Designing a minibinder against azurin

The starting design is a helical minibinder of 64 residues that lays its first two helices against azurin, a small bacterial copper protein.

Azurin sequence: ACDVSIEGNDSMQFNTKSIVVDKTCKEFTINLKHTGKLPKAAMGHNVVVSKKSDESAVATDGMKAGLNNDYVKAGDERVIAHTSVIGGGETDSVTFDVSKLKEGEDYAFFCSFPGHWSIMKGTIELGS

Starting binder sequence: DEKIIESIKKTYESQLEALVEVNDKEAFEVFKEVIEEMMKYIKKYPKYYKKFKKLIKKYKKKFQ

Structure prediction before any mutation:
Amino acid sequence: ACDVSIEGNDSMQFNTKSIVVDKTCKEFTINLKHTGKLPKAAMGHNVVVSKKSDESAVATDGMKAGLNNDYVKAGDERVIAHTSVIGGGETDSVTFDVSKLKEGEDYAFFCSFPGHWSIMKGTIELGS
Amino acid sequence: DEKIIESIKKTYESQLEALVEVNDKEAFEVFKEVIEEMMKYIKKYPKYYKKFKKLIKKYKKKFQ
């Protein structure tokens, strides 16, 4: 399939650590659901995709960009895709071109909400 | 609910120590606002409310 469903909760956990993108997909969709009850200002979640080597810098710059920018620095070219920040009970989705994932490069997905990315993170890679 | 709050507290402590390690005052101020927002939702747990308040004070001194 050319999509994945990911859940984030009030304990700062994603329900998966690995996303595998089928090489035959032209586009890939990440569907995020917040299964908790806390509002986005206190326990918001998003999914941000970047190179693994860029994760810390993207997250740190995003933290400073604020909630109104979904905790992603405006115009951040290191970001391949990101959802909005959502709160408990909400959902959001993002679709990106699979060609943005290059062979031989390590990619990550993570939540850039302040304090979350050390726990809410995983790998995203091309499969067969 | 208290298990969730305790887990959040532990995560906040770890993140605050990381911010002290890199001495990023701006990131601390953003994170402080997040913790203060969380405090609004845990008022019925005064033990944790006080703990979060003390946590902010402790780390604020480390960036002066």

On binder helix 1, I8, T11 and Y12 gather around azurin's M12. On helix 2, V30, F31 and V34 cover azurin's M63 and its loop from F113 to G115, while E37, M38 and Y41 meet the target stretch from L38 to M43. Between the helices, binder D24 forms a salt bridge with azurin's K64. All structures and outcomes here are computed rather than measured, with a model judging each predicted interface. Each trial alters the best design so far, called the reference, and is ranked against it for predicted binding.

Trial 1 makes the change E37F in helix 2, where the glutamate rests against azurin's A41 and A42. The design ranks lower, and E37 stays. The model cannot place this variant on the target reliably, so there are no new contacts to interpret. One possibility is that a rigid ring fits poorly where a flexible side chain can lie along the alanines and keep its charged tip in water.

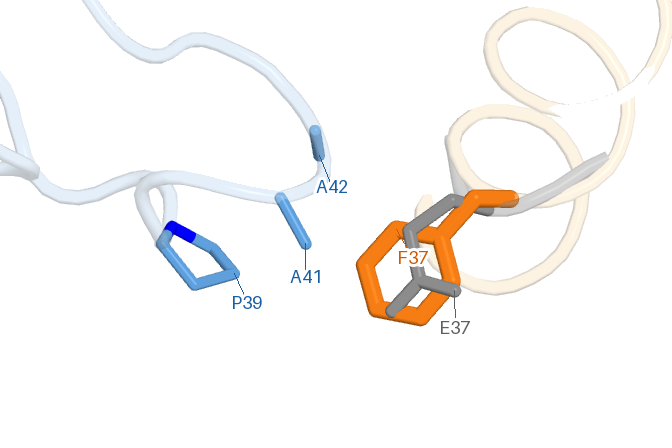
E37F beside azurin's P39, A41 and A42, with the old side chain in gray, the new one in orange and target residues in blue. The close-ups each come from a single predicted structure, whose polar contacts are dashed; a bond that most other predictions lack is treated as absent in the text.

Trial 2 makes the change Q15E in helix 1. The glutamine touches azurin's G115 and hydrogen bonds to its S118. This variant ranks higher and becomes the reference. The glutamate keeps the G115 contact but drops the hydrogen bond, so the contacts do not explain the gain. Because the two side chains are nearly the same shape, the added negative charge may be what matters.

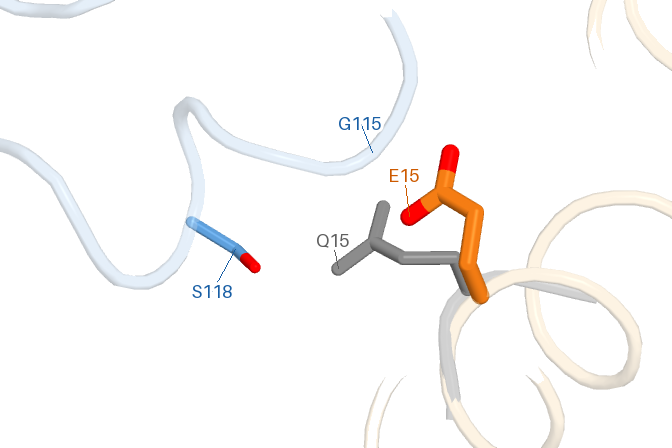
Q15E with azurin's G115 and S118.

In trial 3, D24W replaces the loop aspartate that pairs with azurin's K64. The result ranks lower, so D24 is kept. The tryptophan touches target T60, and elsewhere binder Y12 gains contact with target M12 and binder E15 a hydrogen bond to target S118. The salt bridge is gone, however, and these additions probably cannot repay the loss of a well-placed opposite charge.

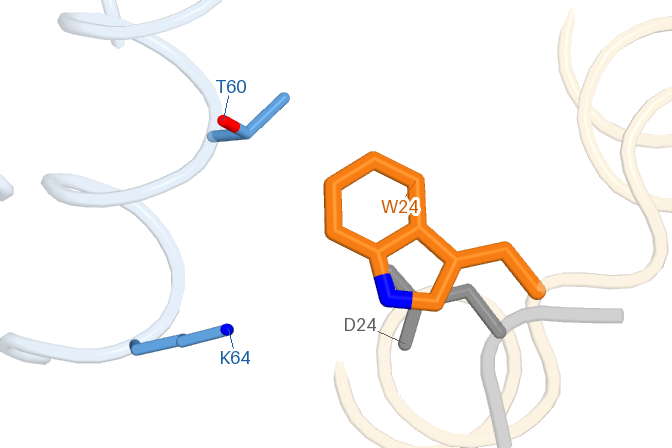
D24W with azurin's T60 and K64.

Trial 4 combines I4Y and E15D in helix 1, where the isoleucine touches azurin's D10 and the glutamate its G115. The pair ranks lower and is dropped. The tyrosine lies against target S11, while the aspartate keeps G115 and adds a hydrogen bond to target S118. Aspartate is less favorable in a helix than glutamate, which could contribute, but either change might be responsible.

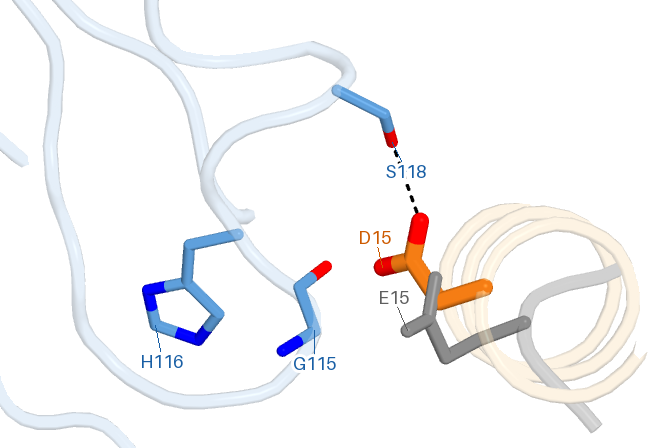
E15D with azurin's G115, H116 and S118.

Trial 5 pairs E15H with E37Y, replacing the glutamate next to azurin's G115 and the one next to its A41 and A42. The design ranks far lower, and both glutamates remain. No dependable bound arrangement emerges. The outcome is consistent with the earlier results for a ring at binder position 37 and a negative charge at 15, though it cannot apportion the loss.

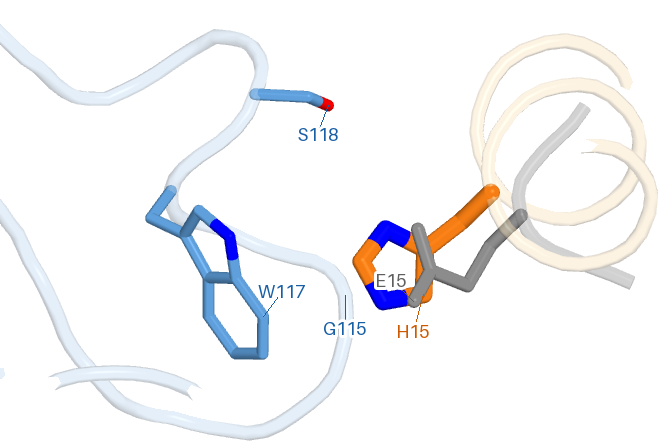
E15H with azurin's G115, W117 and S118.

Trial 6 brings F31Y and V34I to helix 2. In the reference, the phenylalanine touches azurin's P114, and the valine its F113 and P114. Together the changes rank lower, and neither is kept. The isoleucine has the same partners as the valine, while the tyrosine adds target M63 and G115, hydrogen bonding to the latter's backbone. Binder E15 also gains a bond to target S118. However, the D24 salt bridge disappears, binder T11 leaves target I119, and binder Y41 leaves target A42. Extra bulk in the middle may shift the binder enough to loosen its edges.

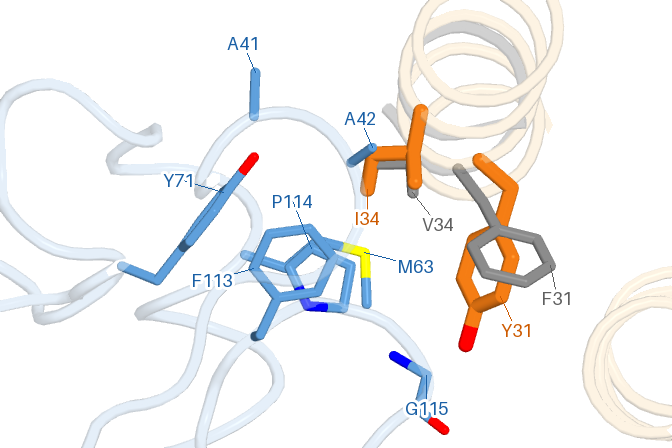
V34I and F31Y among azurin residues including M63, F113, P114 and G115.

Trial 7 tries A18R at a helix 1 position where alanine has no lasting contact with azurin. It ranks higher, and R18 joins E15 in the reference. The arginine only grazes target T60 and W117. Its length plausibly lets it span a gap that alanine cannot, although such light contact is thin evidence for a mechanism.

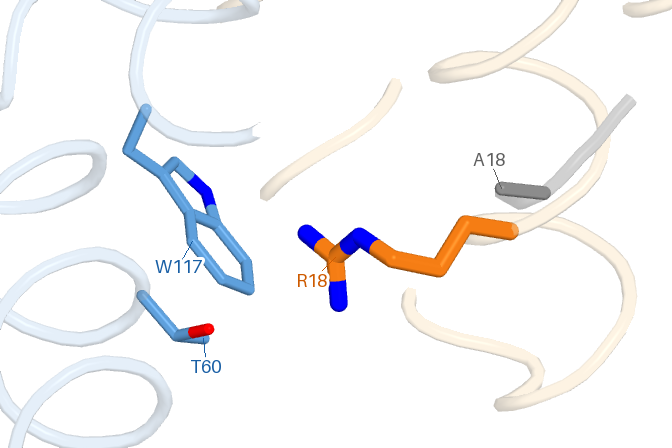
A18R with azurin's T60 and W117.

Trial 8 makes F31Y alone, with the phenylalanine now lying against azurin's P114 and G115. The variant ranks lower, leaving F31 in place. The tyrosine keeps both partners and adds target M63, which binder A27 also reaches. Since the only chemical difference is a hydroxyl, the likely cost is pressing a polar group into a mostly nonpolar patch. Touching more of the target need not improve a design.

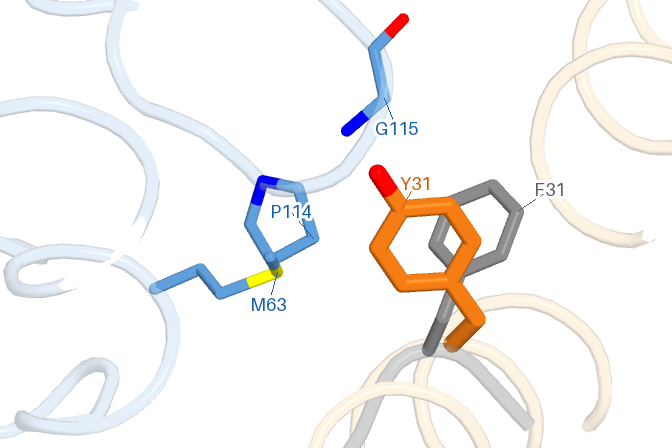
F31Y with azurin's M63, P114 and G115.

In trial 9, V30N replaces the helix 2 valine that sits against azurin's M63. The ranking is lower, and V30 stays. Asparagine still reaches the methionine, so the difference probably lies in chemistry: an amide gives up favorable interactions with water and gets little back from a greasy neighbor.

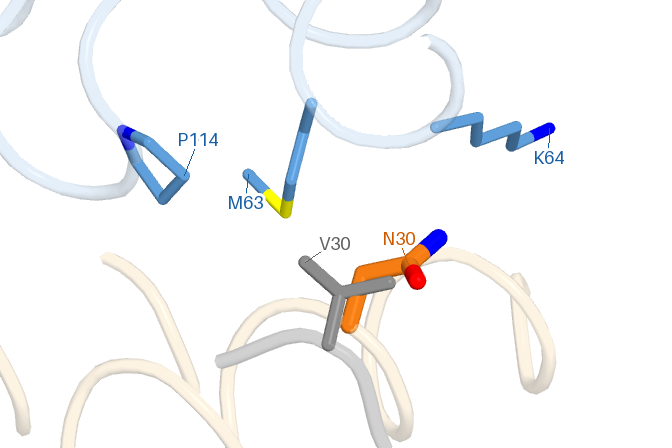
V30N with azurin's M63, K64 and P114.

Trial 10 makes E26W and Y41M, toward opposite ends of helix 2. The glutamate lies alongside azurin's K64, and the tyrosine covers its L38, P39 and A42. This design ranks far lower and is set aside. The tryptophan still meets K64, and the methionine retains L38 and P39 but not A42. Swapping an acid for a bulky ring near the lysine could hurt, as could losing the flat ring at binder position 41, and the trial does not separate the two.

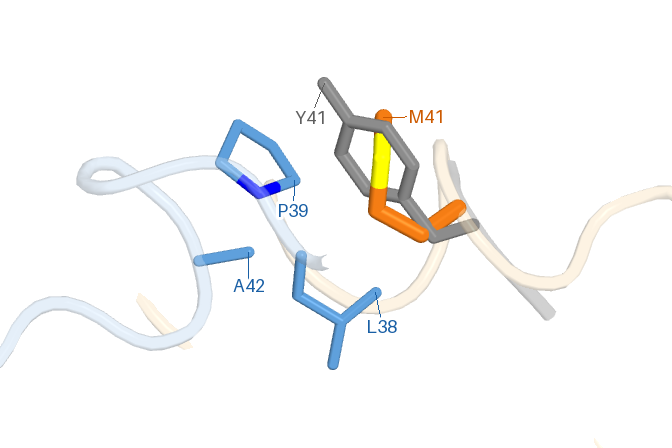
Y41M with azurin's L38, P39 and A42.

Trial 11 changes the same glutamate beside azurin's K64, this time by E26Q. It ranks about the same, so the reference keeps E26. Glutamine maintains the contact with the lysine. A negative charge therefore seems dispensable here, and its removal alone is unlikely to account for the large drop in trial 10.

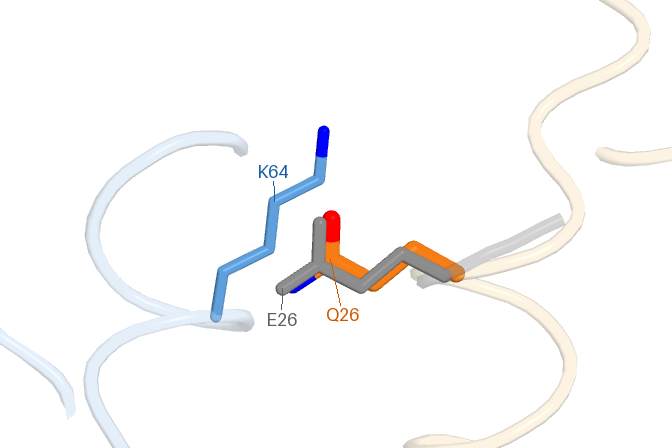
E26Q with azurin's K64.

Trial 12 combines Y12F in helix 1 with Y41H in helix 2. In the reference, binder Y12 only brushes azurin's A42, while binder Y41 covers target L38, P39 and A42. The combination ranks higher, and both changes are carried forward. The phenylalanine settles against target M12 and G115, and the histidine holds L38 and P39. Hydrogen bonds appear from binder E15 to target W117 and from binder R18 to target T60, and binder I4 reaches target S11. In exchange, binder I8, E15 and M38 lose touch with target M43, G115 and L38, respectively.

Shedding a hydroxyl may help helix 1 sit against the nonpolar surface, but neither change can be credited alone. The histidine touches the same residues as the methionine of trial 10, so losing target A42 does not by itself explain that earlier result.

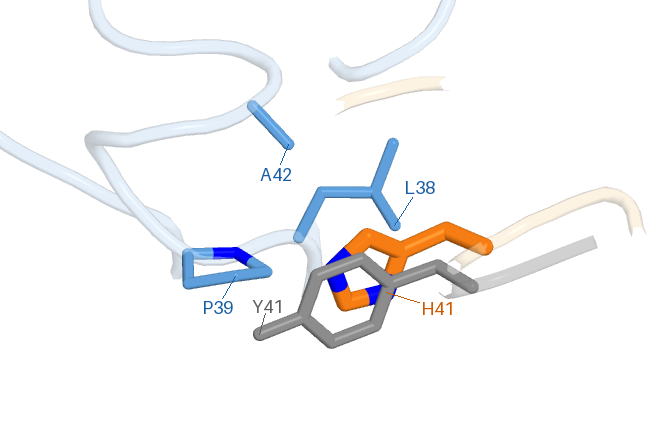
Y41H with azurin's L38, P39 and A42.

Trial 13 makes V20L in helix 1 and M38Y in helix 2. The valine has no consistent partner on azurin, and the methionine makes only glancing contact with its A42. The design ranks higher and becomes the reference. The leucine also stays off the target, whereas the tyrosine lies against azurin's M43, and binder E15 regains target G115. Aromatic rings pair well with methionine, making Y38 a plausible contributor, but leucine favors helices more than valine does and could help indirectly.

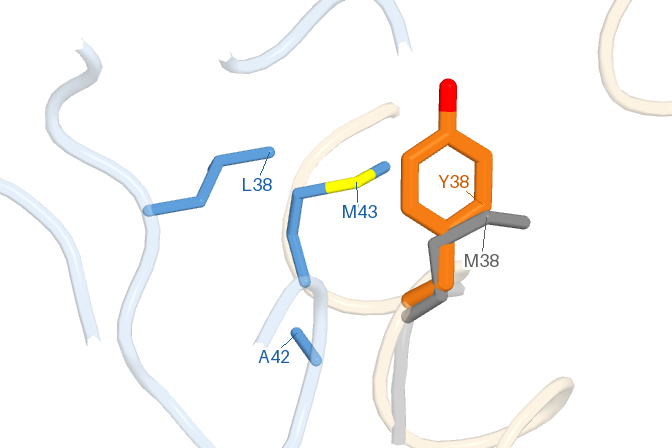
M38Y with azurin's L38, A42 and M43.

In trial 14, S7R lengthens a helix 1 side chain that makes no regular contact with azurin. The ranking is essentially unchanged, and S7 is retained. The arginine hydrogen bonds to the backbone of target S11 and touches target Q13. At this edge of the interface, those contacts may only offset the cost of restraining a long, well-hydrated side chain.

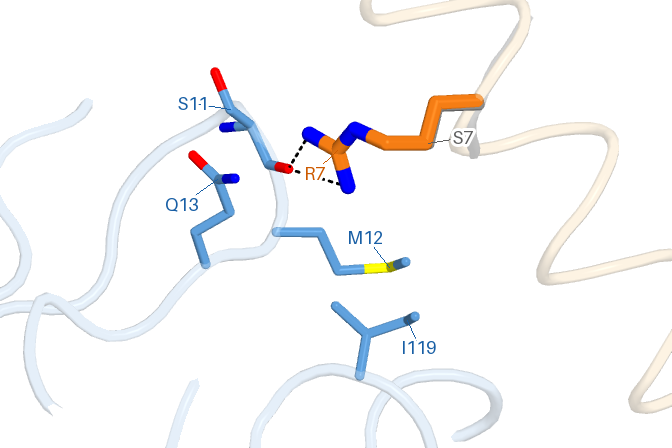
S7R with azurin's S11, M12, Q13 and I119.

Trial 15 pairs F12Y with F31L. Binder F12 touches azurin's M12 and G115, and binder F31 spans its M63, P114 and G115. The variant ranks about level with the reference, which keeps both phenylalanines. The tyrosine preserves its predecessor's contacts, while the leucine reaches only P114. Nearby, binder A27 moves from target K64 to M63 and binder V30 gains target P114, but binder L19 leaves M63 and binder D24 no longer nestles against K64. Neighbors may be compensating for the smaller leucine. Unless the two changes cancel, a hydroxyl at binder position 12 matters little, a reason for caution in reading trial 12.

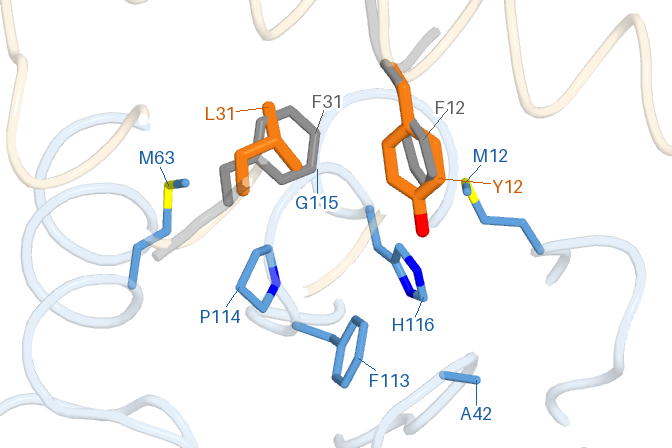
F12Y and F31L among azurin residues including M12, M63, P114 and G115.

Trial 16 makes S14K in helix 1 and Y48M in helix 3, where neither original residue has a persistent contact with azurin. The design ranks about the same, and neither change is adopted. The new side chains also stay clear of the target, which probably explains why they make so little difference.

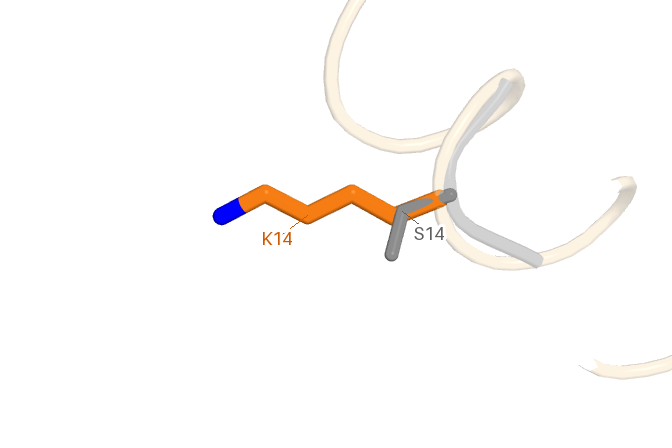
S14K, with no azurin residue close enough to be drawn.

The best design overall is the one from trial 13, carrying Y12F, Q15E, A18R, V20L, M38Y and Y41H. It ranks far higher than the start, and its interface is predicted with confidence.

Final binder sequence: DEKIIESIKKTFESELERLLEVNDKEAFEVFKEVIEEYMKHIKKYPKYYKKFKKLIKKYKKKFQ

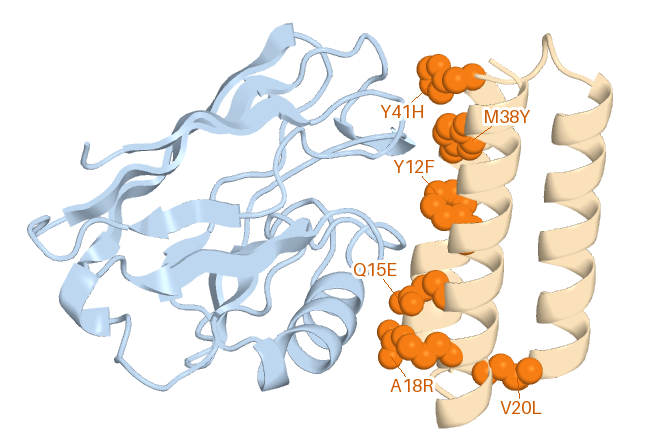
The final complex, with azurin in pale blue, the binder in pale orange and the side chains that differ from the start as orange spheres.

The predictions favor a binder that covers azurin's methionines and its F113 to G115 loop with a largely nonpolar face. Binder I8, T11 and F12 surround target M12; binder L19, V30 and F31 cover target M63; and binder F31 and V34 sit on the loop. Farther along helix 2, the best design places Y38 against target M43 and H41 against target L38 and P39, although each of these rings arrives with a companion change.

Around that face, the predictions favor particular charged residues: glutamate at binder position 15 near target W117, arginine at 18 reaching target T60, and aspartate at 24 paired with target K64. Binder position 26 accepts glutamate or glutamine. The changes to avoid are an amide at 30, a hydroxyl on the ring at 31, and large aromatics at 24 or 37. Added contacts alone are a poor guide to predicted binding on this target, where it appears to matter more that each side chain suits the size and polarity of the surface it meets.